Side-chain swaps in a minibinder against dihydrofolate reductase

The target was dihydrofolate reductase from Alphaproteobacteria.

Target sequence: MSSKSSNTSLHLPKLAMIVARAKNGVIGVDGDLPWRLKGDLKFFKSVTLGKPVIMGRKTWESLPFKPLKGRANLVVSRRHDFDAQGARVFPSLGVAIAAGRAIADQTDVEEVMIIGGGAIYTAAFENVDVLYVTEVNTEPEGDTFFPEIDDDVWTCVEETNHAADEDNDHAFVMRKLVRKPV

Starting binder sequence: ISPPAFAEMMEYLGVVMSGFMRKMREATQALKSGEITKEQYEEMARNEKMKKMLLFAEVIRNHLA

This is the structural model for those sequences.
Amino acid sequence: MSSKSSNTSLHLPKLAMIVARAKNGVIGVDGDLPWRLKGDLKFFKSVTLGKPVIMGRKTWESLPFKPLKGRANLVVSRRHDFDAQGARVFPSLGVAIAAGRAIADQTDVEEVMIIGGGAIYTAAFENVDVLYVTEVNTEPEGDTFFPEIDDDVWTCVEETNHAADEDNDHAFVMRKLVRKPV
Amino acid sequence: ISPPAFAEMMEYLGVVMSGFMRKMREATQALKSGEITKEQYEEMARNEKMKKMLLFAEVIRNHLA
């Protein structure tokens, strides 16, 4: 990573994604996951807490408890006729990202987090700087997939393994990926 | 540009300006206390101005698109 002095001179808040995906690429769809992993929920909170989080309307509606506390909740939707109490609604992903970076900069936060769903991941993938990926050791049926992560483009800089246990239905690996230098 | 979109744009330009003002107050205090030199202060000011101009541009571009 860059030195502290170079970070302070040229660093804008980065755009990051956080996702859990199965071995076959399934990420679940808007509100239903084919697994229960308390360890992944803990990881999600630890990565996202204090940061702006960007999501699509369906992901917002799927949250069991909303807004996600301690995080600015930014929802992308061209509709405004749904219950968005506790969130800010933006008509496009670009506007939401701009707002997220402004908030992150104002609060000395280094990342803006995209938390789904599949359409938002696909739309933002080419502009993302960092990926937080939980690789879940299962192959469920599903209809929503995360974009291909090309090992020639991305490198893993942090990795933690977690065995299946009483609180986690499957083994999983939590990774942080950054783009390789070009 | 609709009135609600314009108001939102102005709100986030305000967020960027607030961040700039806070950073400049902190840098001024660090200079006065001797934590940083005048040369370090001037470099920090240039970099903060550049960062905030990029954030302004991003906010404006996306709201006017």
């Amino acid at each position: 990573m860059s030195s502290k002095s170079s970070n302070t001179s040229l660093h804008l808040p980065k755009l990051a994604m956080i996702v859990a995906r199965a071995k076959n690429g399934v990420i679940g769809v808007d509100g239903d996951l084919p697994w229960r992993l308390k360890g992944d929920l803990k990881f999600f909170k630890s990565v996202t807490l204090g940061k702006p989080v960007i999501m699509g309307r369906k992901t917002w509606e799927s949250l069991p408890f909303k807004p996600l506390k301690g995080r600015a909740n930014l929802v992308v939707s061209r509709r405004h006729d749904f219950d968005a109490q506790g969130a800010r609604v933006f008509p496009s992903l670009g506007v939401a990202i701009a707002a997220g970076r402004a908030i992150a900069d104002q609060t000395d936060v280094e990342e803006v987090m995209i938390i789904g769903g599949g359409a938002i991941y696909t739309a933002a993938f080419e502009n993302v700087d960092v990926l937080y990926v939980t690789e879940v050791n299962t192959e469920p049926e599903g209809d929503t997939f995360f974009p291909e992560i090309d090992d020639d483009v991305w490198t893993c800089v942090e990795e933690t393994n977690h065995a299946a246990d009483e609180d986690n239905d499957h083994a999983f690996v939590m990774r942080k990926l950054v783009r390789k230098p070009v | 540009i609709s009135p609600p979109a314009f108001a939102e744009m102005m709100e986030y330009l305000g967020v960027v300006m607030s961040g700039f003002m806070r950073k400049m107050r902190e840098a001024t205090q660090a200079l006065k206390s001797g934590e940083i030199t005048k040369e370090q202060y001037e470099e920090m000011a240039r970099n903060e101005k550049m960062k905030k101009m990029l954030l302004f541009a991003e906010v404006i571009r996306n709201h006017l698109a």

All structures and outcomes here came from comparing computed predictions, and none was measured.

The first design carried K23→Q, and its predicted binding resembled that of the start, which remained the running best. K23, in the binder's first helix, had formed a salt bridge with target D108. Glutamine hydrogen-bonded to that residue and to the backbone of target D105, which may have made up for the lost charge.

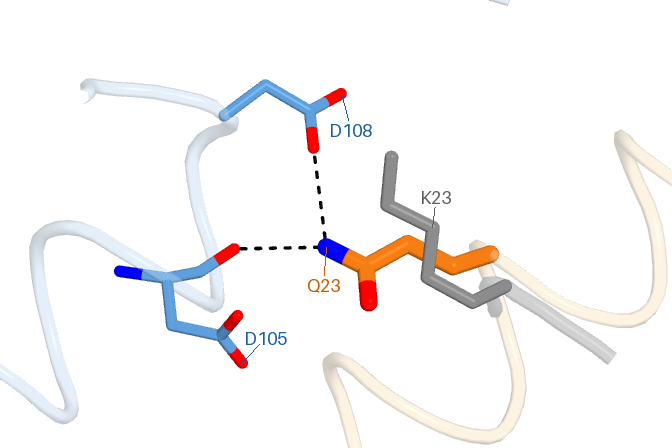
K23→Q, with the old side chain in gray, the new one in orange, and target D105 and D108 in blue. Each close-up shows one of several predicted models, with close polar atoms joined by dashes; the description keeps to bonds found in a majority of the models.

With E8→F, also in the first helix, the modelled grip on the target was far looser than before. Glutamate had rested against target F90. The new ring lay against target R88 instead, and binder Y12 lost its own packing there. A bulky newcomer can displace a useful neighbor, and that may have happened here.

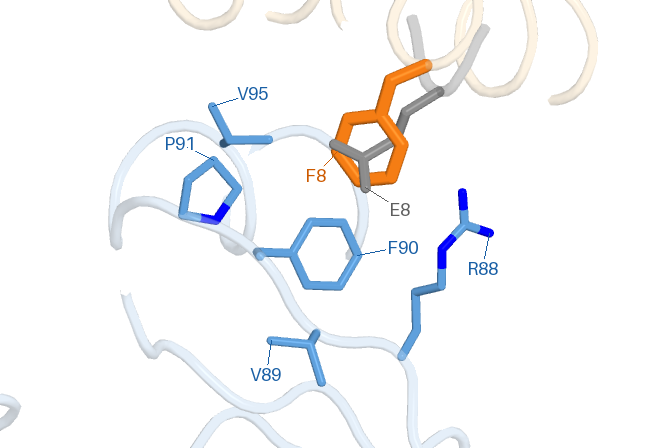
E8→F beside target R88, F90 and V95.

I'd call G19→N neutral for predicted binding. This first-helix glycine had only grazed target Q106, whereas asparagine lay against target D105 and Q106 and hydrogen-bonded to D105. However, binder S18 lost its hydrogen bond to Q106 and binder K52 let go of D105, so the gains and losses plausibly cancelled.

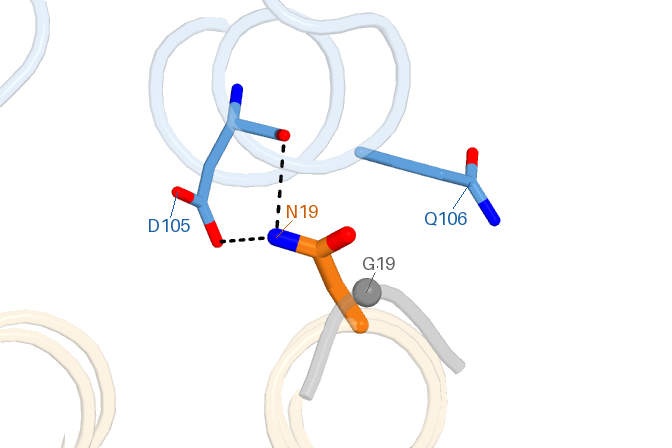
G19→N beside target D105 and Q106.

The computed affinity with N62→Y, near the end of the second helix, roughly equalled that of the running best. Tyrosine touched target G94 and V95, as asparagine had. Farther away, binder K23 and K51 made new contacts with target D105 while binder K52 withdrew from it, with no evident net benefit.

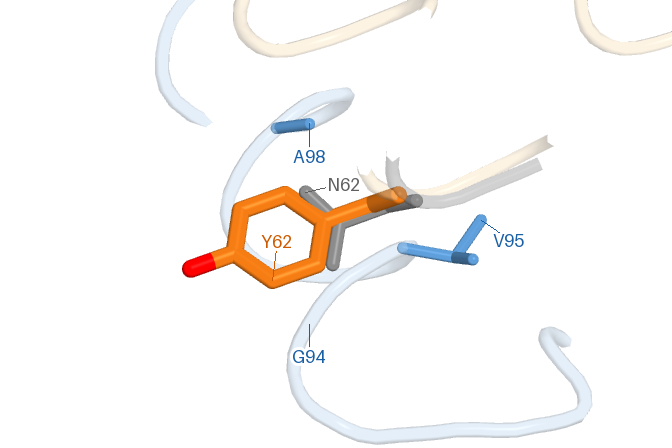
N62→Y beside target G94, V95 and A98.

For N62→A, the predicted binding verdict was favorable, and this design became the running best. Alanine kept the contact with target V95 and gave up the one with target G94. A methyl group may sit more comfortably against this nonpolar stretch of helix than an amide, which pays a price for shedding water.

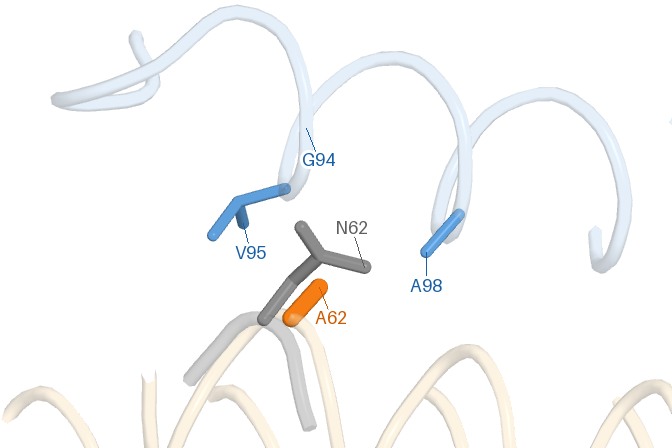
N62→A beside target G94, V95 and A98.

Predicted binding by the N47→D variant resembled that of the running best. N47, in the binder's second helix, had only brushed target L10, and aspartate made no lasting contact with the target. The added charge apparently had nothing to act on.

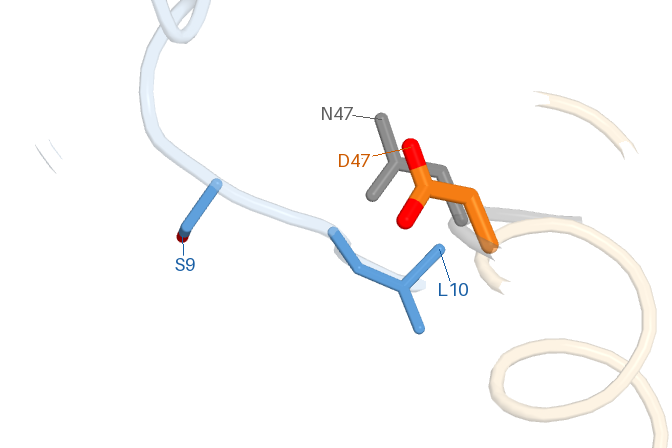
N47→D near target S9 and L10.

The L55→E variant's expected grip was far looser than before. In the second helix, leucine had nestled against target L12, R101 and D105. The variant could not be placed reliably on the target, so its contacts were unknown. Glutamate probably removed useful nonpolar packing while bringing a negative charge close to that of D105.

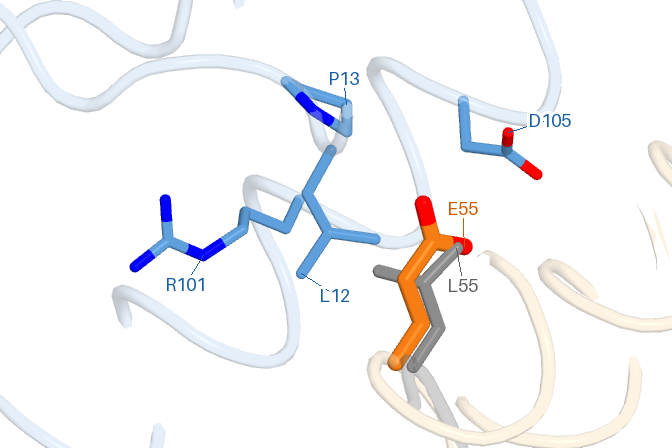
L55→E laid onto the earlier design's pose, with target L12, P13, R101 and D105.

I'd call R22→K neutral for modelled binding. From the first helix, lysine reproduced both of arginine's interactions, a hydrogen bond to the backbone of target Q106 and a salt bridge with target D108. Binder E58 also gained packing against target R101. Either positive side chain seemed able to serve at position 22.

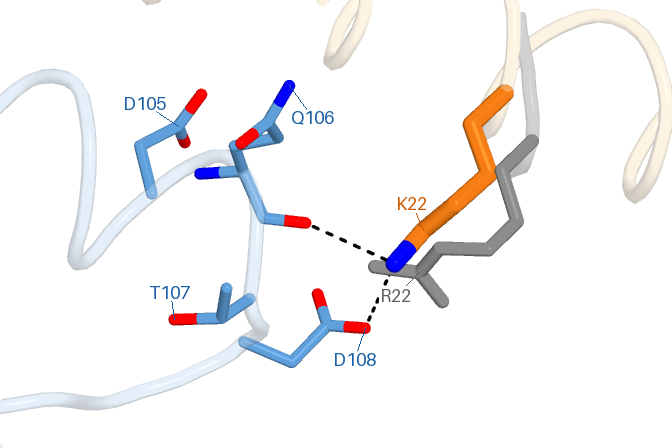
R22→K beside target Q106 and D108.

The predicted affinity conferred by A62→F trailed that of the running best. Alanine had touched only target V95, while phenylalanine also reached target G94, and the binder's lysines rearranged around target D105 as they had with tyrosine. Alanine had now outperformed an amide and both rings, suggesting that small size mattered here and that being nonpolar was not enough.

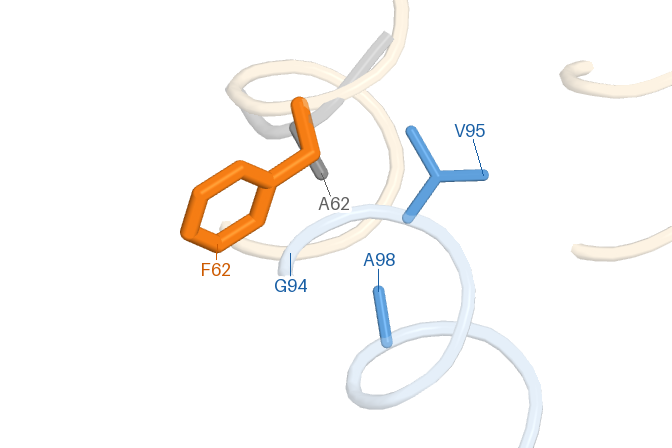
A62→F beside target G94, V95 and A98.

For N47→S, the computed binding verdict was neutral. The shorter serine lost asparagine's faint touch on target L10 and found no steady partner, which suggested that the touch had been worth little.

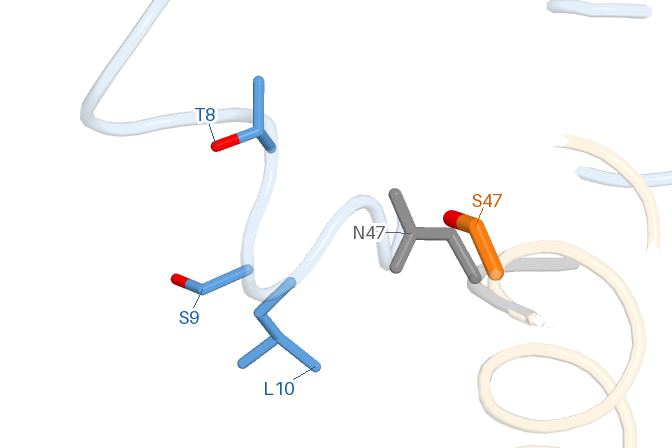
N47→S near target T8, S9 and L10.

Predicted binding by the K51→Y variant fell far behind that of the running best. This second-helix lysine had hydrogen-bonded to the backbone of target H11, leaned on target L12 and formed a salt bridge with target D105. Tyrosine kept only the L12 contact. The binder also shifted, losing the hydrogen bond from its S18 to target Q106 and the packing of its K52 and L54 against target D105 and L12, respectively. A flexible chain with a positive tip may have helped hold the whole arrangement in place.

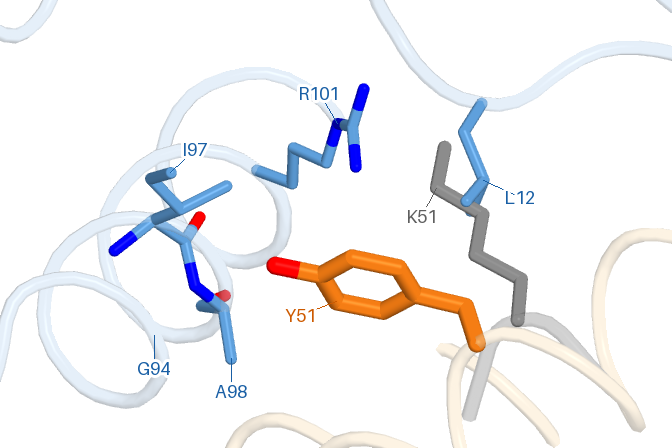
K51→Y, with the old binder laid onto the new pose, near target L12, I97, A98 and R101.

The E8→T variant's modelled grip was about as tight as before. In the running best, glutamate formed a salt bridge with target R88 and rested against target F90. Threonine only skimmed both, so those contacts were apparently dispensable.

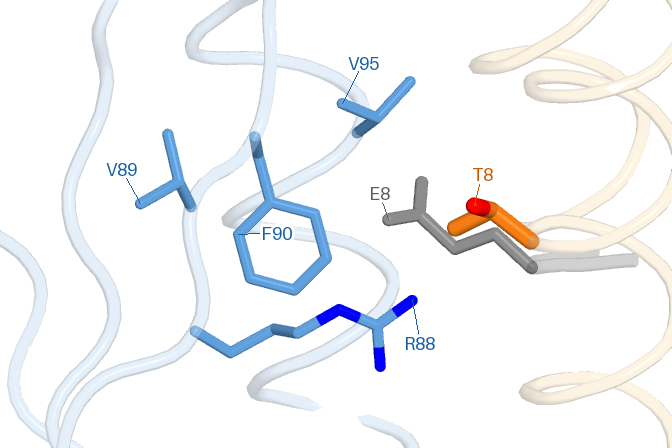
E8→T beside target R88, F90 and V95.

I'd call E8→S a winner for predicted binding, and it joined N62→A in the running best. Serine gave up the salt bridge with target R88 and the packing against target F90, keeping just a light touch on target R88 and V95. The contacts alone did not explain the gain. With phenylalanine far worse and threonine neutral, one reading is that this position did best by staying out of the way.

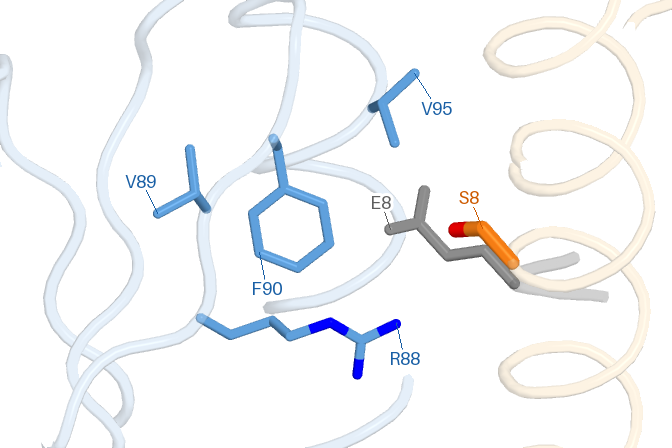
E8→S beside target R88, F90 and V95.

The expected affinity with L55→M trailed that of the running best. Methionine reached the same target residues as leucine, L12, R101 and D105, although binder K52 no longer lay against D105. Leucine's branched shape may have fitted better, and the more flexible methionine generally costs more to hold still.

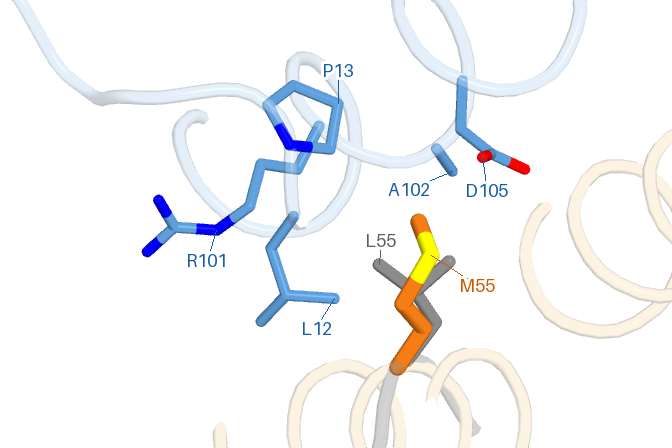
L55→M beside target L12, R101 and D105.

For E58→W, the predicted binding verdict was unfavorable. This second-helix glutamate had lain against target A98 and R101 and formed a salt bridge with R101. Tryptophan kept only the packing with R101, and the binder's lysines again rearranged around target D105. The large ring seemingly could not repay the loss of the charge pair and the A98 contact.

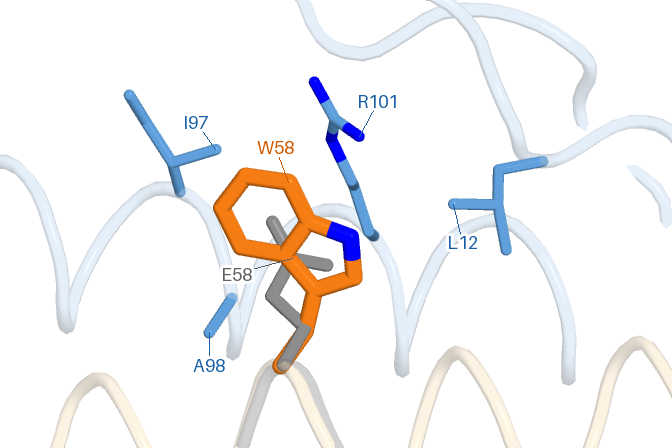
E58→W beside target A98 and R101.

Predicted binding by the K23→R variant surpassed that of the running best, and the swap was carried forward. Arginine kept lysine's salt bridge with target D108 and added both a salt bridge to target D105 and a hydrogen bond to its backbone. Binder K51 gained packing against D105, while binder K52 lost its hold there. Similar rearrangements had appeared earlier without a gain, so the benefit may have come from arginine itself, whose broad, charged tip is well suited to spanning neighboring acids.

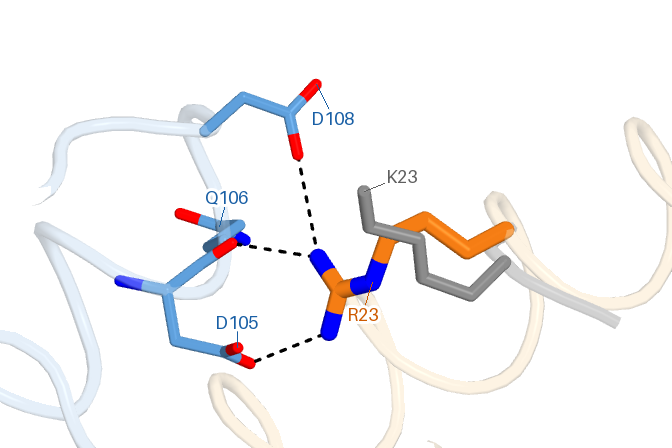
K23→R beside target D105, Q106 and D108.

With N47→T, the computed grip was essentially no tighter or looser than before. Threonine settled against target L10, which asparagine had merely brushed, but the closer contact brought no clear reward.

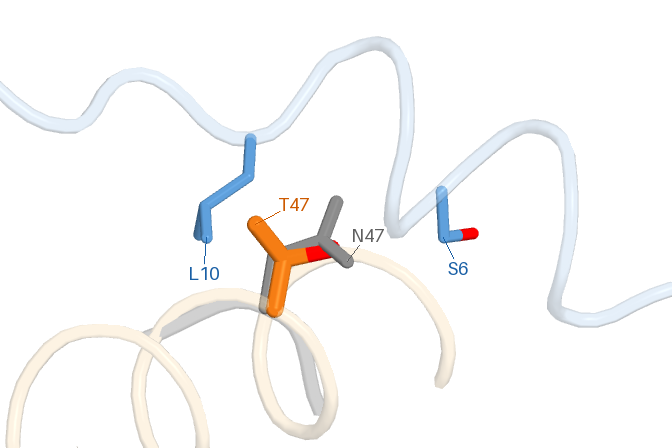
N47→T near target S6 and L10.

I'd call N47→L neutral for predicted binding. Leucine extended the faint contact with target L10 into packing along target T8, S9 and L10. This stretch near the start of the target chain may be too mobile to reward extra contact, which would fit the indifference to every swap tried at position 47.

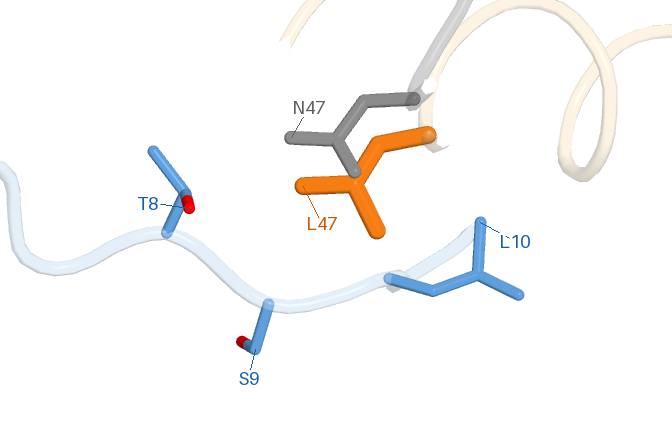
N47→L near target T8, S9 and L10.

The best design overall carried E8→S/K23→R/N62→A. Its predicted binding was far better than that of the start, and its interface was modelled with confidence.

Final binder sequence: ISPPAFASMMEYLGVVMSGFMRRMREATQALKSGEITKEQYEEMARNEKMKKMLLFAEVIRAHLA

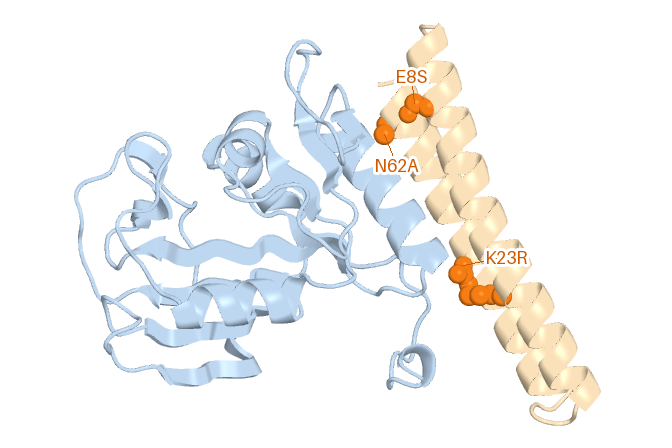
The final complex, with the target in pale blue, the binder in pale orange and the side chains changed by E8→S/K23→R/N62→A as orange spheres.

The predictions favored a binder that covered the target helix from G94 to T107, along with the neighboring strand and loops. On the binder's first helix, Y12 lay against target R88, F90, A99 and I103, E11 paired with target R88, V15 and V16 covered target A102, and S18 hydrogen-bonded to target Q106. On its second, M50, L54 and H63 met target L10, L12 and V95, respectively. None of these positions was swapped, so their preferences remained untested.

Among the tested binder positions, the predictions favored positive side chains facing target D105 and D108: arginine at 23, arginine or lysine at 22, and lysine at 51. They also favored leucine at 55, glutamate at 58 opposite target R101, and small residues at the edges, serine at 8 and alanine at 62. The swaps to avoid were aromatic rings at 8, 51, 58 and 62, and glutamate or, less severely, methionine at 55. Extra contacts from 19 or 47 brought no predicted gain, so the fit of size and charge appeared to matter more than touching more of the target.